A nanobody against Autophagy-related protein 8B, mutation by mutation

The target is Autophagy-related protein 8B from land plants, a member of the ubiquitin-like ATG8 family. All structures and binding outcomes here are computed predictions, not measurements.

Target sequence: MAKSSFKLDHTLERRQAEANRIREKYSDRIPVIVEKAERSDIPDIDKKKYLVPADLTVGQFVYVVRKRIKLSPEKAIFIFVKNTLPPTAALMSAIYEENKDEDGFLYMTYSGENTFGLL

Starting nanobody: QVQLQESGGGLVQAGGSLRLSCAASGRTSNIASMGWYRQAPGKERELVATITSSGIIKYADSVRGRFTIARDNAKNTVYLQMNSLNPEDTAVYYCNADLLDSSGLSIDDYWGQGTQVTVSS

A model of the two together, with the target as the first chain:
Amino acid sequence: MAKSSFKLDHTLERRQAEANRIREKYSDRIPVIVEKAERSDIPDIDKKKYLVPADLTVGQFVYVVRKRIKLSPEKAIFIFVKNTLPPTAALMSAIYEENKDEDGFLYMTYSGENTFGLL
Amino acid sequence: QVQLQESGGGLVQAGGSLRLSCAASGRTSNIASMGWYRQAPGKERELVATITSSGIIKYADSVRGRFTIARDNAKNTVYLQMNSLNPEDTAVYYCNADLLDSSGLSIDDYWGQGTQVTVSS
């Protein structure tokens, strides 16, 4: 099972403190870590830590990530939570409450399966 | 790409006052919040006070009523007025700033080098 590089770079205590700080300061936002799947050749993302409006949908956030990595319009992107594709119409706040890590962050992994799906 | 410069620390007797300043320079256009944290020897860094760009203020319980945070948005400067100081306030005080990127979704935090506050009895 692939381990998050954010979790490798930061102790649980520091991650918990940061998530708590974000939730206290920005009560209408949720703290999200976005990372690339290990075996995908989709472009890397330049920032991992996001403060996502609670009322943003999953689909709207996927669009943000797509723009952030500058993905070509013809290529697909998929964003997973705990190895499952969340519904695009779901609110990020609902996904957060169901799937937040013990450290208080929501972890999402993105992948380009365009080449896999075209085989 | 933000630098934080603290000033105003020093030695003061119990019951006295100090005013800390922290000026942000560099790429300051997207500062979402500024604030103060402190760390006493052998302790973890703890919140003292924060103020967001929208004016939301938070204080640690231990300083509520004695400390006041204020922000001058035109100068990207935050101030901490510290009154009725006691020896338990002795610590290194760190300025902090949170910056949002142009999307408003990604955040980075920046920290000053810290300023020593020592309260003698």

Residues are numbered sequentially along each chain, without an antibody numbering scheme.

The starting design lays its CDR3 loop along a target strand, where binder L105 and I107 form backbone hydrogen bonds with target L51 and K49, respectively. L105 rests against target P53 and V64, and I107 against target Y26, K49 and L51. Around them, binder aspartates form salt bridges to the target: D98 to R21 and K25, D101 to R68, D108 to K47, and D109 to K49. CDR1 and CDR2 sit beside target K25 and Y26, at the end of a helix.

Step 1. I107H, in CDR3, is predicted to weaken binding. The isoleucine lies against target Y26, K49 and L51, whereas the histidine variant has no reliable bound position. A polar ring is probably a poor substitute for a hydrocarbon side chain here.

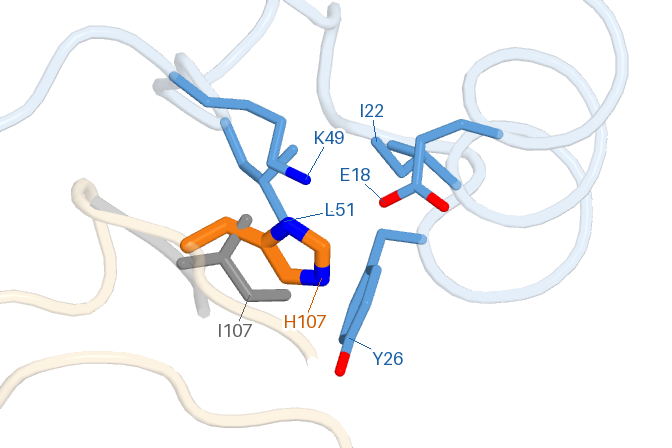
Binder I107H near target Y26, K49 and L51, with the old side chain gray, the new one orange and target residues blue. Throughout, dashed lines are the polar contacts of just the one model drawn; a bond that most other predictions lack is treated as absent in the text.

Step 2. With D101E in CDR3, predicted affinity decreases. Aspartate pairs with target R68, and although glutamate keeps the charge, the modelled complex becomes uncertain. The extra length may be hard to accommodate.

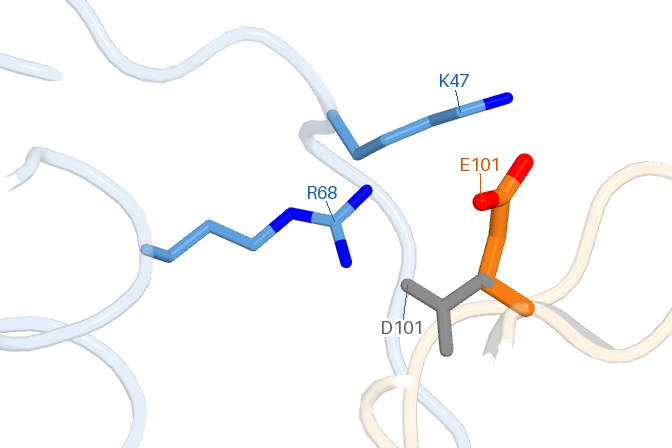
Binder D101E with target K47 and R68.

Step 3. D109L, also in CDR3, is disfavored by the calculation. Aspartate pairs with target K49 but sits near the like charge of target E18. Leucine removes both attraction and repulsion, and no convincing complex emerges. A wholly nonpolar side chain may not suit these charged surroundings.

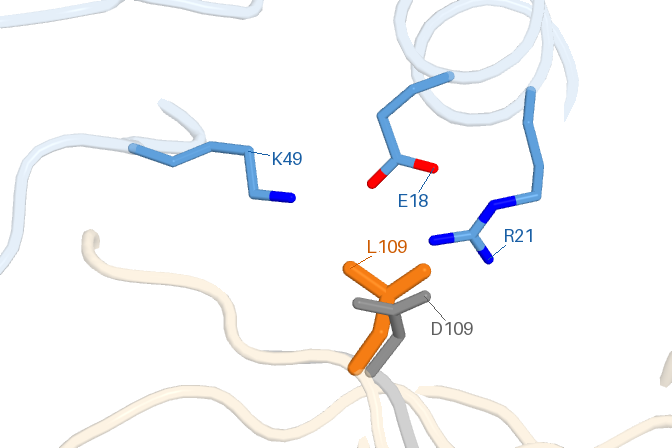
Binder D109L among target E18, R21 and K49.

Step 4. K58I, in CDR2, is expected to enhance affinity. Lysine only grazes target E24, and isoleucine grazes both E24 and K25, while binder D109 loses its salt bridge to target K49. These contacts do not readily explain the gain. The K58I design becomes the current lead.

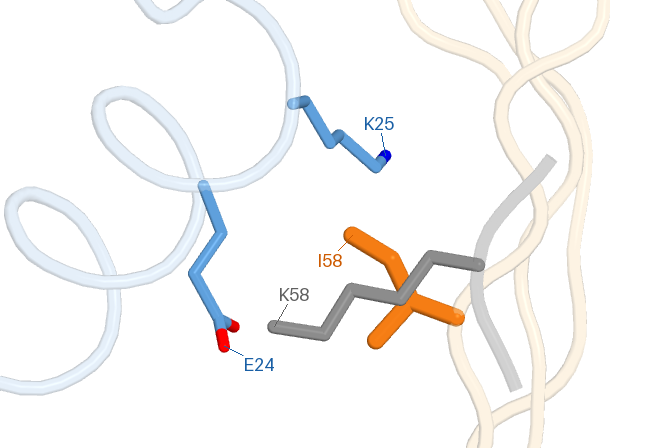
Binder K58I beside target E24 and K25.

Step 5. L105Y, in CDR3, leaves predicted binding about unchanged. Tyrosine keeps the backbone bond to target L51 and the packing against P53 and V64, though binder S103 loses a hydrogen bond to target R68. There seems to be room for a ring but no reward, so leucine stays.

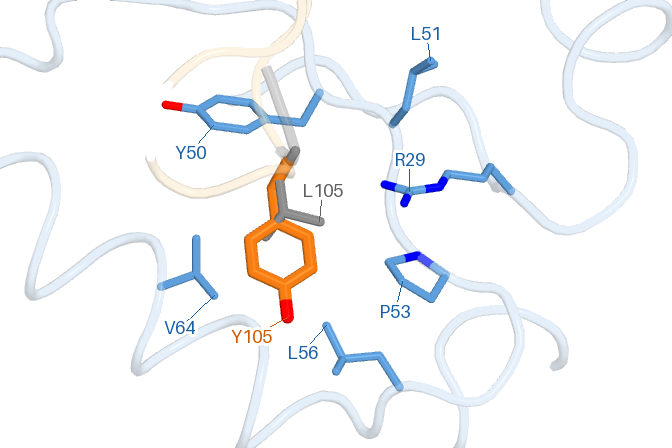
Binder L105Y with target L51, P53 and V64.

Step 6. D101N makes little difference to predicted affinity and is not kept. The salt bridge to target R68 fades to a slight touch, binder D98 and S103 lose hydrogen bonds, and binder L47 gains contact with target R21. Binder E44 also no longer sits near the like charge of target E13. Together with step 2, this suggests that length matters more than charge at position 101.

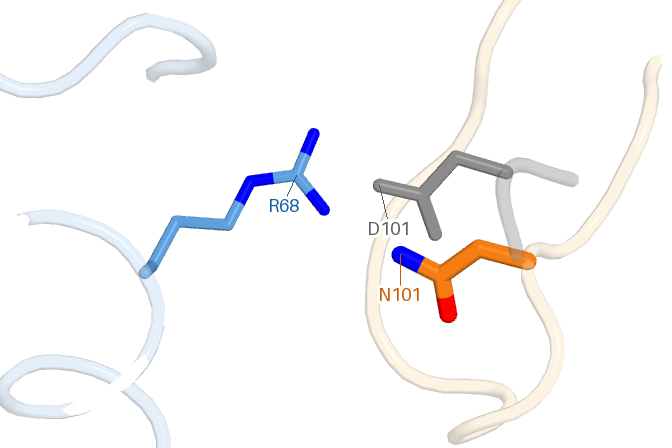
Binder D101N beside target R68.

Step 7. I58T reduces predicted binding. Isoleucine touches target E24 and K25 only lightly, yet with threonine the nanobody cannot be placed reliably. A larger nonpolar surface may help here, although such slight contacts are thin evidence.

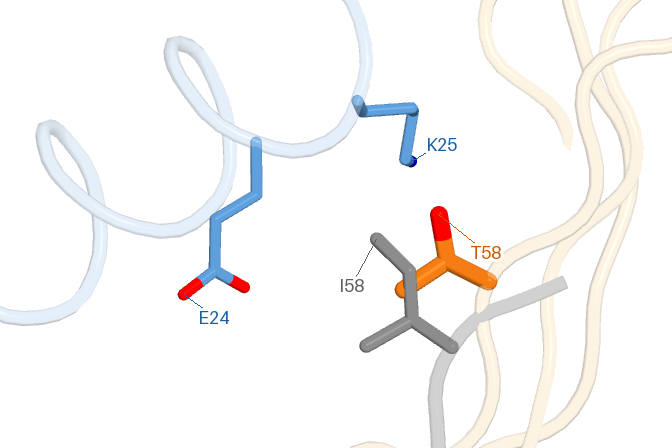
Binder I58T next to target E24 and K25.

Step 8. D98W, in CDR3, is strongly disfavored by the calculation. In the current lead, aspartate forms a salt bridge with target K25 and a hydrogen bond with Y26. Bulky, uncharged tryptophan probably cannot replace these, and the variant has no well-defined binding mode.

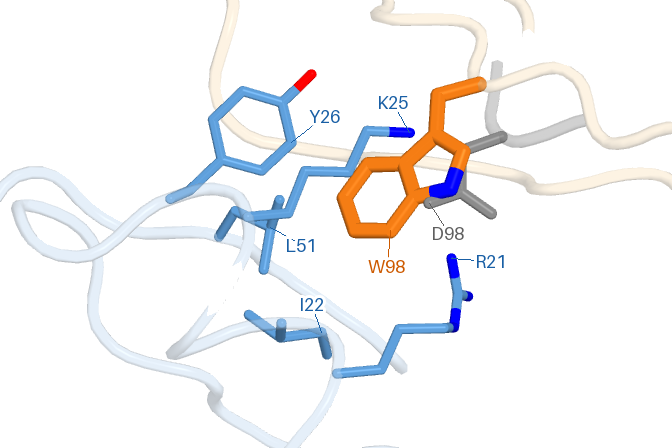
Binder D98W with target R21, K25 and Y26.

Step 9. T52V in CDR2 and D109Y in CDR3 come together, and predicted affinity increases greatly. Valine settles against target K25 and Y26, which threonine hardly reaches. Tyrosine replaces a repulsion from target E18 with packing and a hydrogen bond, a bond that the leucine side chain of step 3 cannot offer. The like-charge contact between binder E44 and target E13 also disappears. Either mutation could be responsible, or both, and the pair joins the current lead.

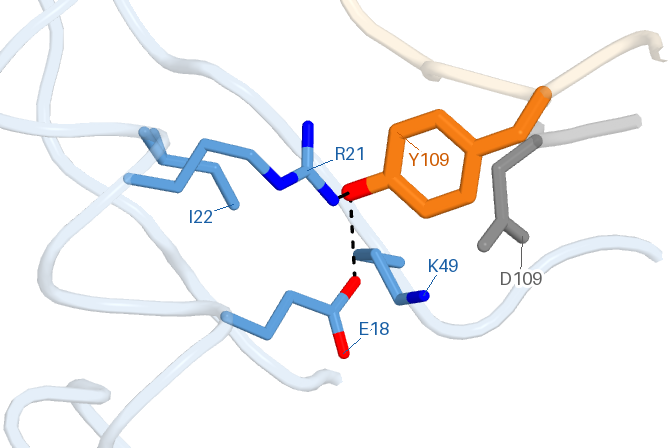
Binder D109Y among target E18, R21, I22 and K49.

Step 10. L105I is expected to reduce affinity. Isoleucine keeps leucine's backbone bond and packing partners and adds target Y50 and F61, so the contacts do not account for the loss. Branching next to the backbone may fit less comfortably here.

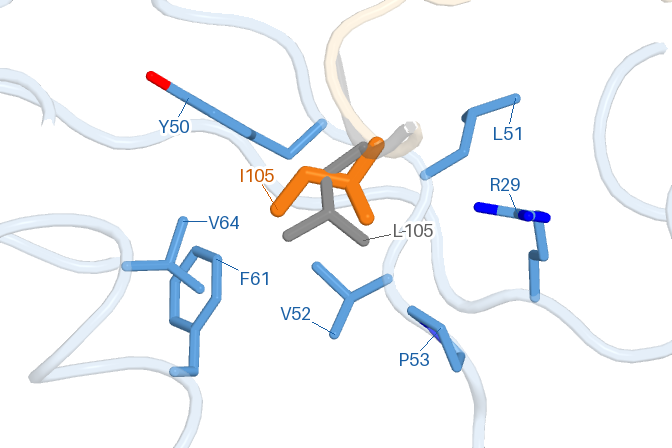
Binder L105I with target Y50, P53, F61 and V64.

Step 11. With S106A in CDR3, predicted binding is improved. Alanine gives up serine's hydrogen bond to the backbone of target K49 but still lies against K47 and Y50, and neighboring binder L105 now reaches target F61. The smaller side chain may let the loop settle better. This mutation is carried forward.

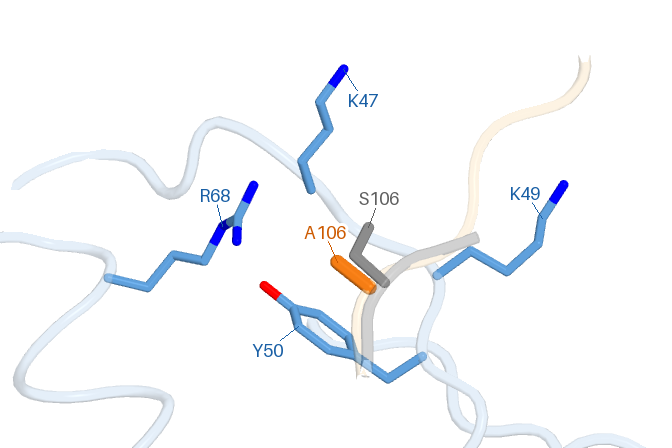
Binder S106A beside target K47, K49 and Y50.

Step 12. S33A, in CDR1, leaves predicted affinity essentially level. Serine's hydrogen bonds to target K25 and Y26 give way to glancing contacts, which suggests that they add little net benefit. The current lead keeps serine.

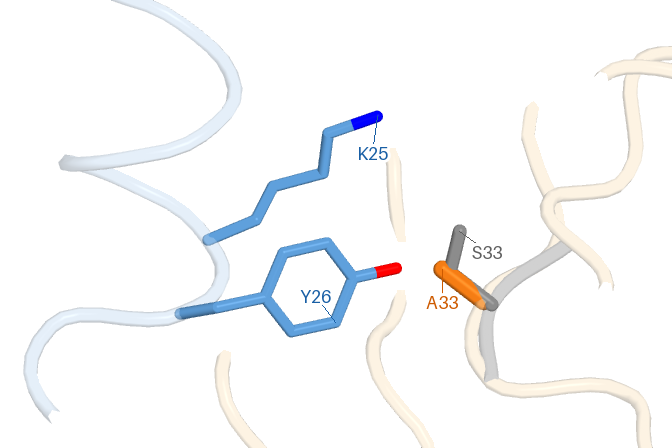
Binder S33A with target K25 and Y26.

Step 13. Together, L105T and I107S are predicted to weaken binding sharply. Both positions lose their backbone bonds and former packing partners. Threonine now meets target Y50 and V52, and serine meets target Y50 and R68. Binder A106 takes over the backbone bond to target L51, and binder D101 loses its salt bridge. Without its two hydrophobic anchors, the loop appears to slip along the strand.

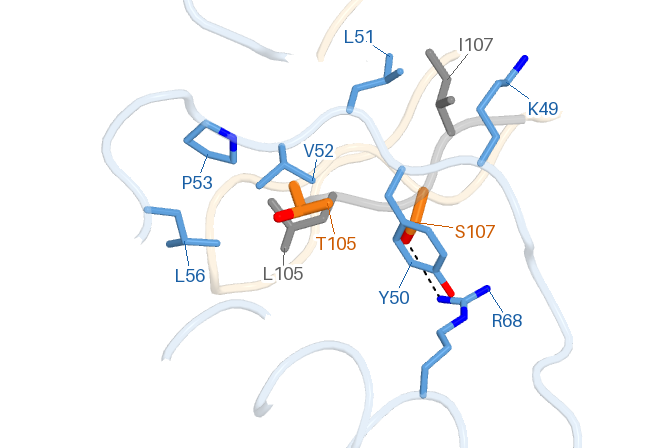
Binder L105T and I107S with target K49, Y50, L51, V52 and R68.

Step 14. The calculation disfavors L105V. Valine keeps the backbone bond to target L51 and touches Y50 and P53, but loses F61 and V64. Shorter reach may contribute, though the isoleucine result points to their shared branching as well.

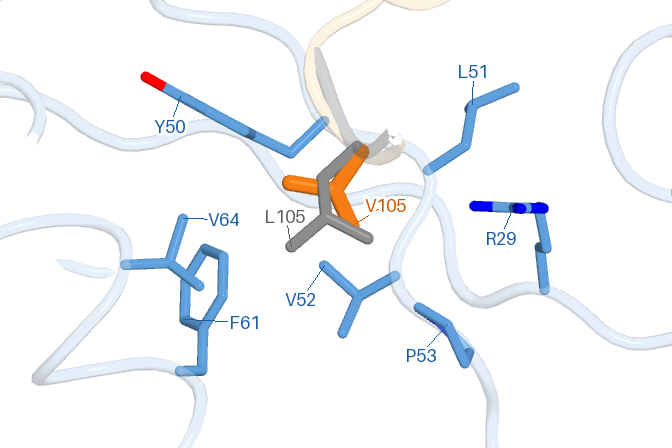
Binder L105V among target Y50, P53, F61 and V64.

Step 15. After G104D in CDR3, predicted binding is roughly unchanged. Glycine's backbone hydrogen bond to target R29 goes, and the new aspartate takes over the salt bridge to target R68 from binder D101. Binder L100 gains contact with target L51, while L105 trades target V64 for target V52. Gains and losses seem to cancel, and glycine stays.

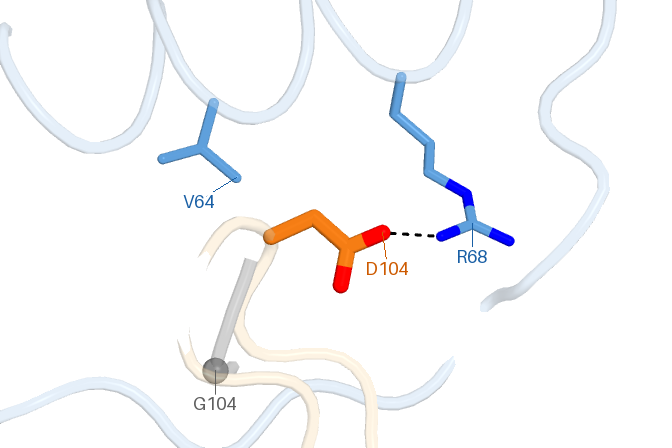
Binder G104D near target V64 and R68, with the old binder laid onto the new pose.

Step 16. D98R is expected to reduce affinity greatly. Aspartate bonds to target K25 and Y26, whereas the arginine variant yields no dependable complex. A positive charge should repel K25, and as with tryptophan, losing a small acidic group is the likely problem.

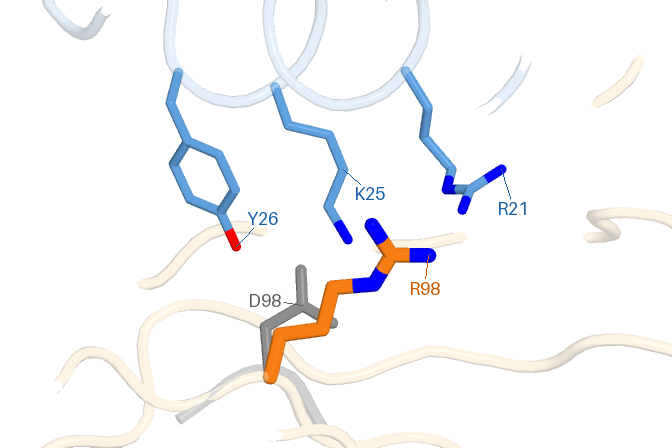
Binder D98R near target R21, K25 and Y26, with the variant laid onto the earlier design's pose.

The best design overall is the lead from step 11, carrying T52V, K58I, S106A and D109Y. Its predicted binding is far stronger than that of the start, and its interface is modelled with confidence.

Final nanobody: QVQLQESGGGLVQAGGSLRLSCAASGRTSNIASMGWYRQAPGKERELVATIVSSGIIIYADSVRGRFTIARDNAKNTVYLQMNSLNPEDTAVYYCNADLLDSSGLAIDYYWGQGTQVTVSS

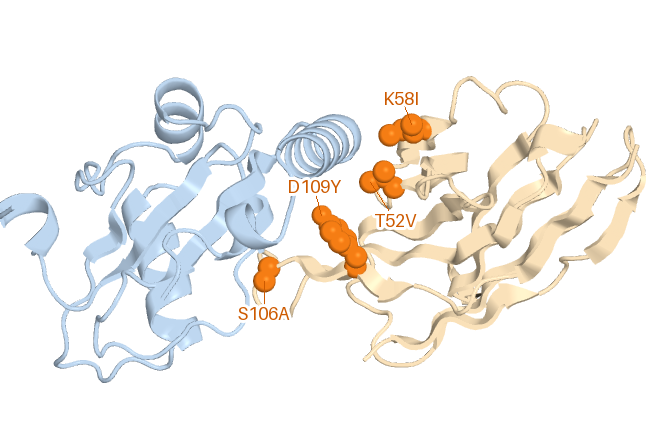
The final complex, with the target pale blue, the binder pale orange and the side chains that differ from the start as orange spheres.

Against this target, the predictions favor a CDR3 that pairs its backbone with target K49 and L51 and anchors itself with hydrophobic side chains. Leucine at binder position 105 meets target P53, F61 and V64, with tyrosine tolerated in an earlier lead. Isoleucine suits 107, and alanine is preferred to serine between them.

Along the target helix, the predictions favor aspartate at binder 98 for target K25 and Y26, and isoleucine at 58 beside target E24 and K25. Valine at binder 52 and tyrosine at 109 are favored as a pair, the first against target K25 and Y26 and the second bonded to E18. The hydrogen bonds of binder S33 and the charge of D101 appear less important.

The substitutions to avoid in the binder, by these calculations, are bulky or positive residues at 98, polar replacements for the anchors at 105 and 107, branching next to the backbone at 105, threonine at 58, glutamate at 101 and leucine at 109.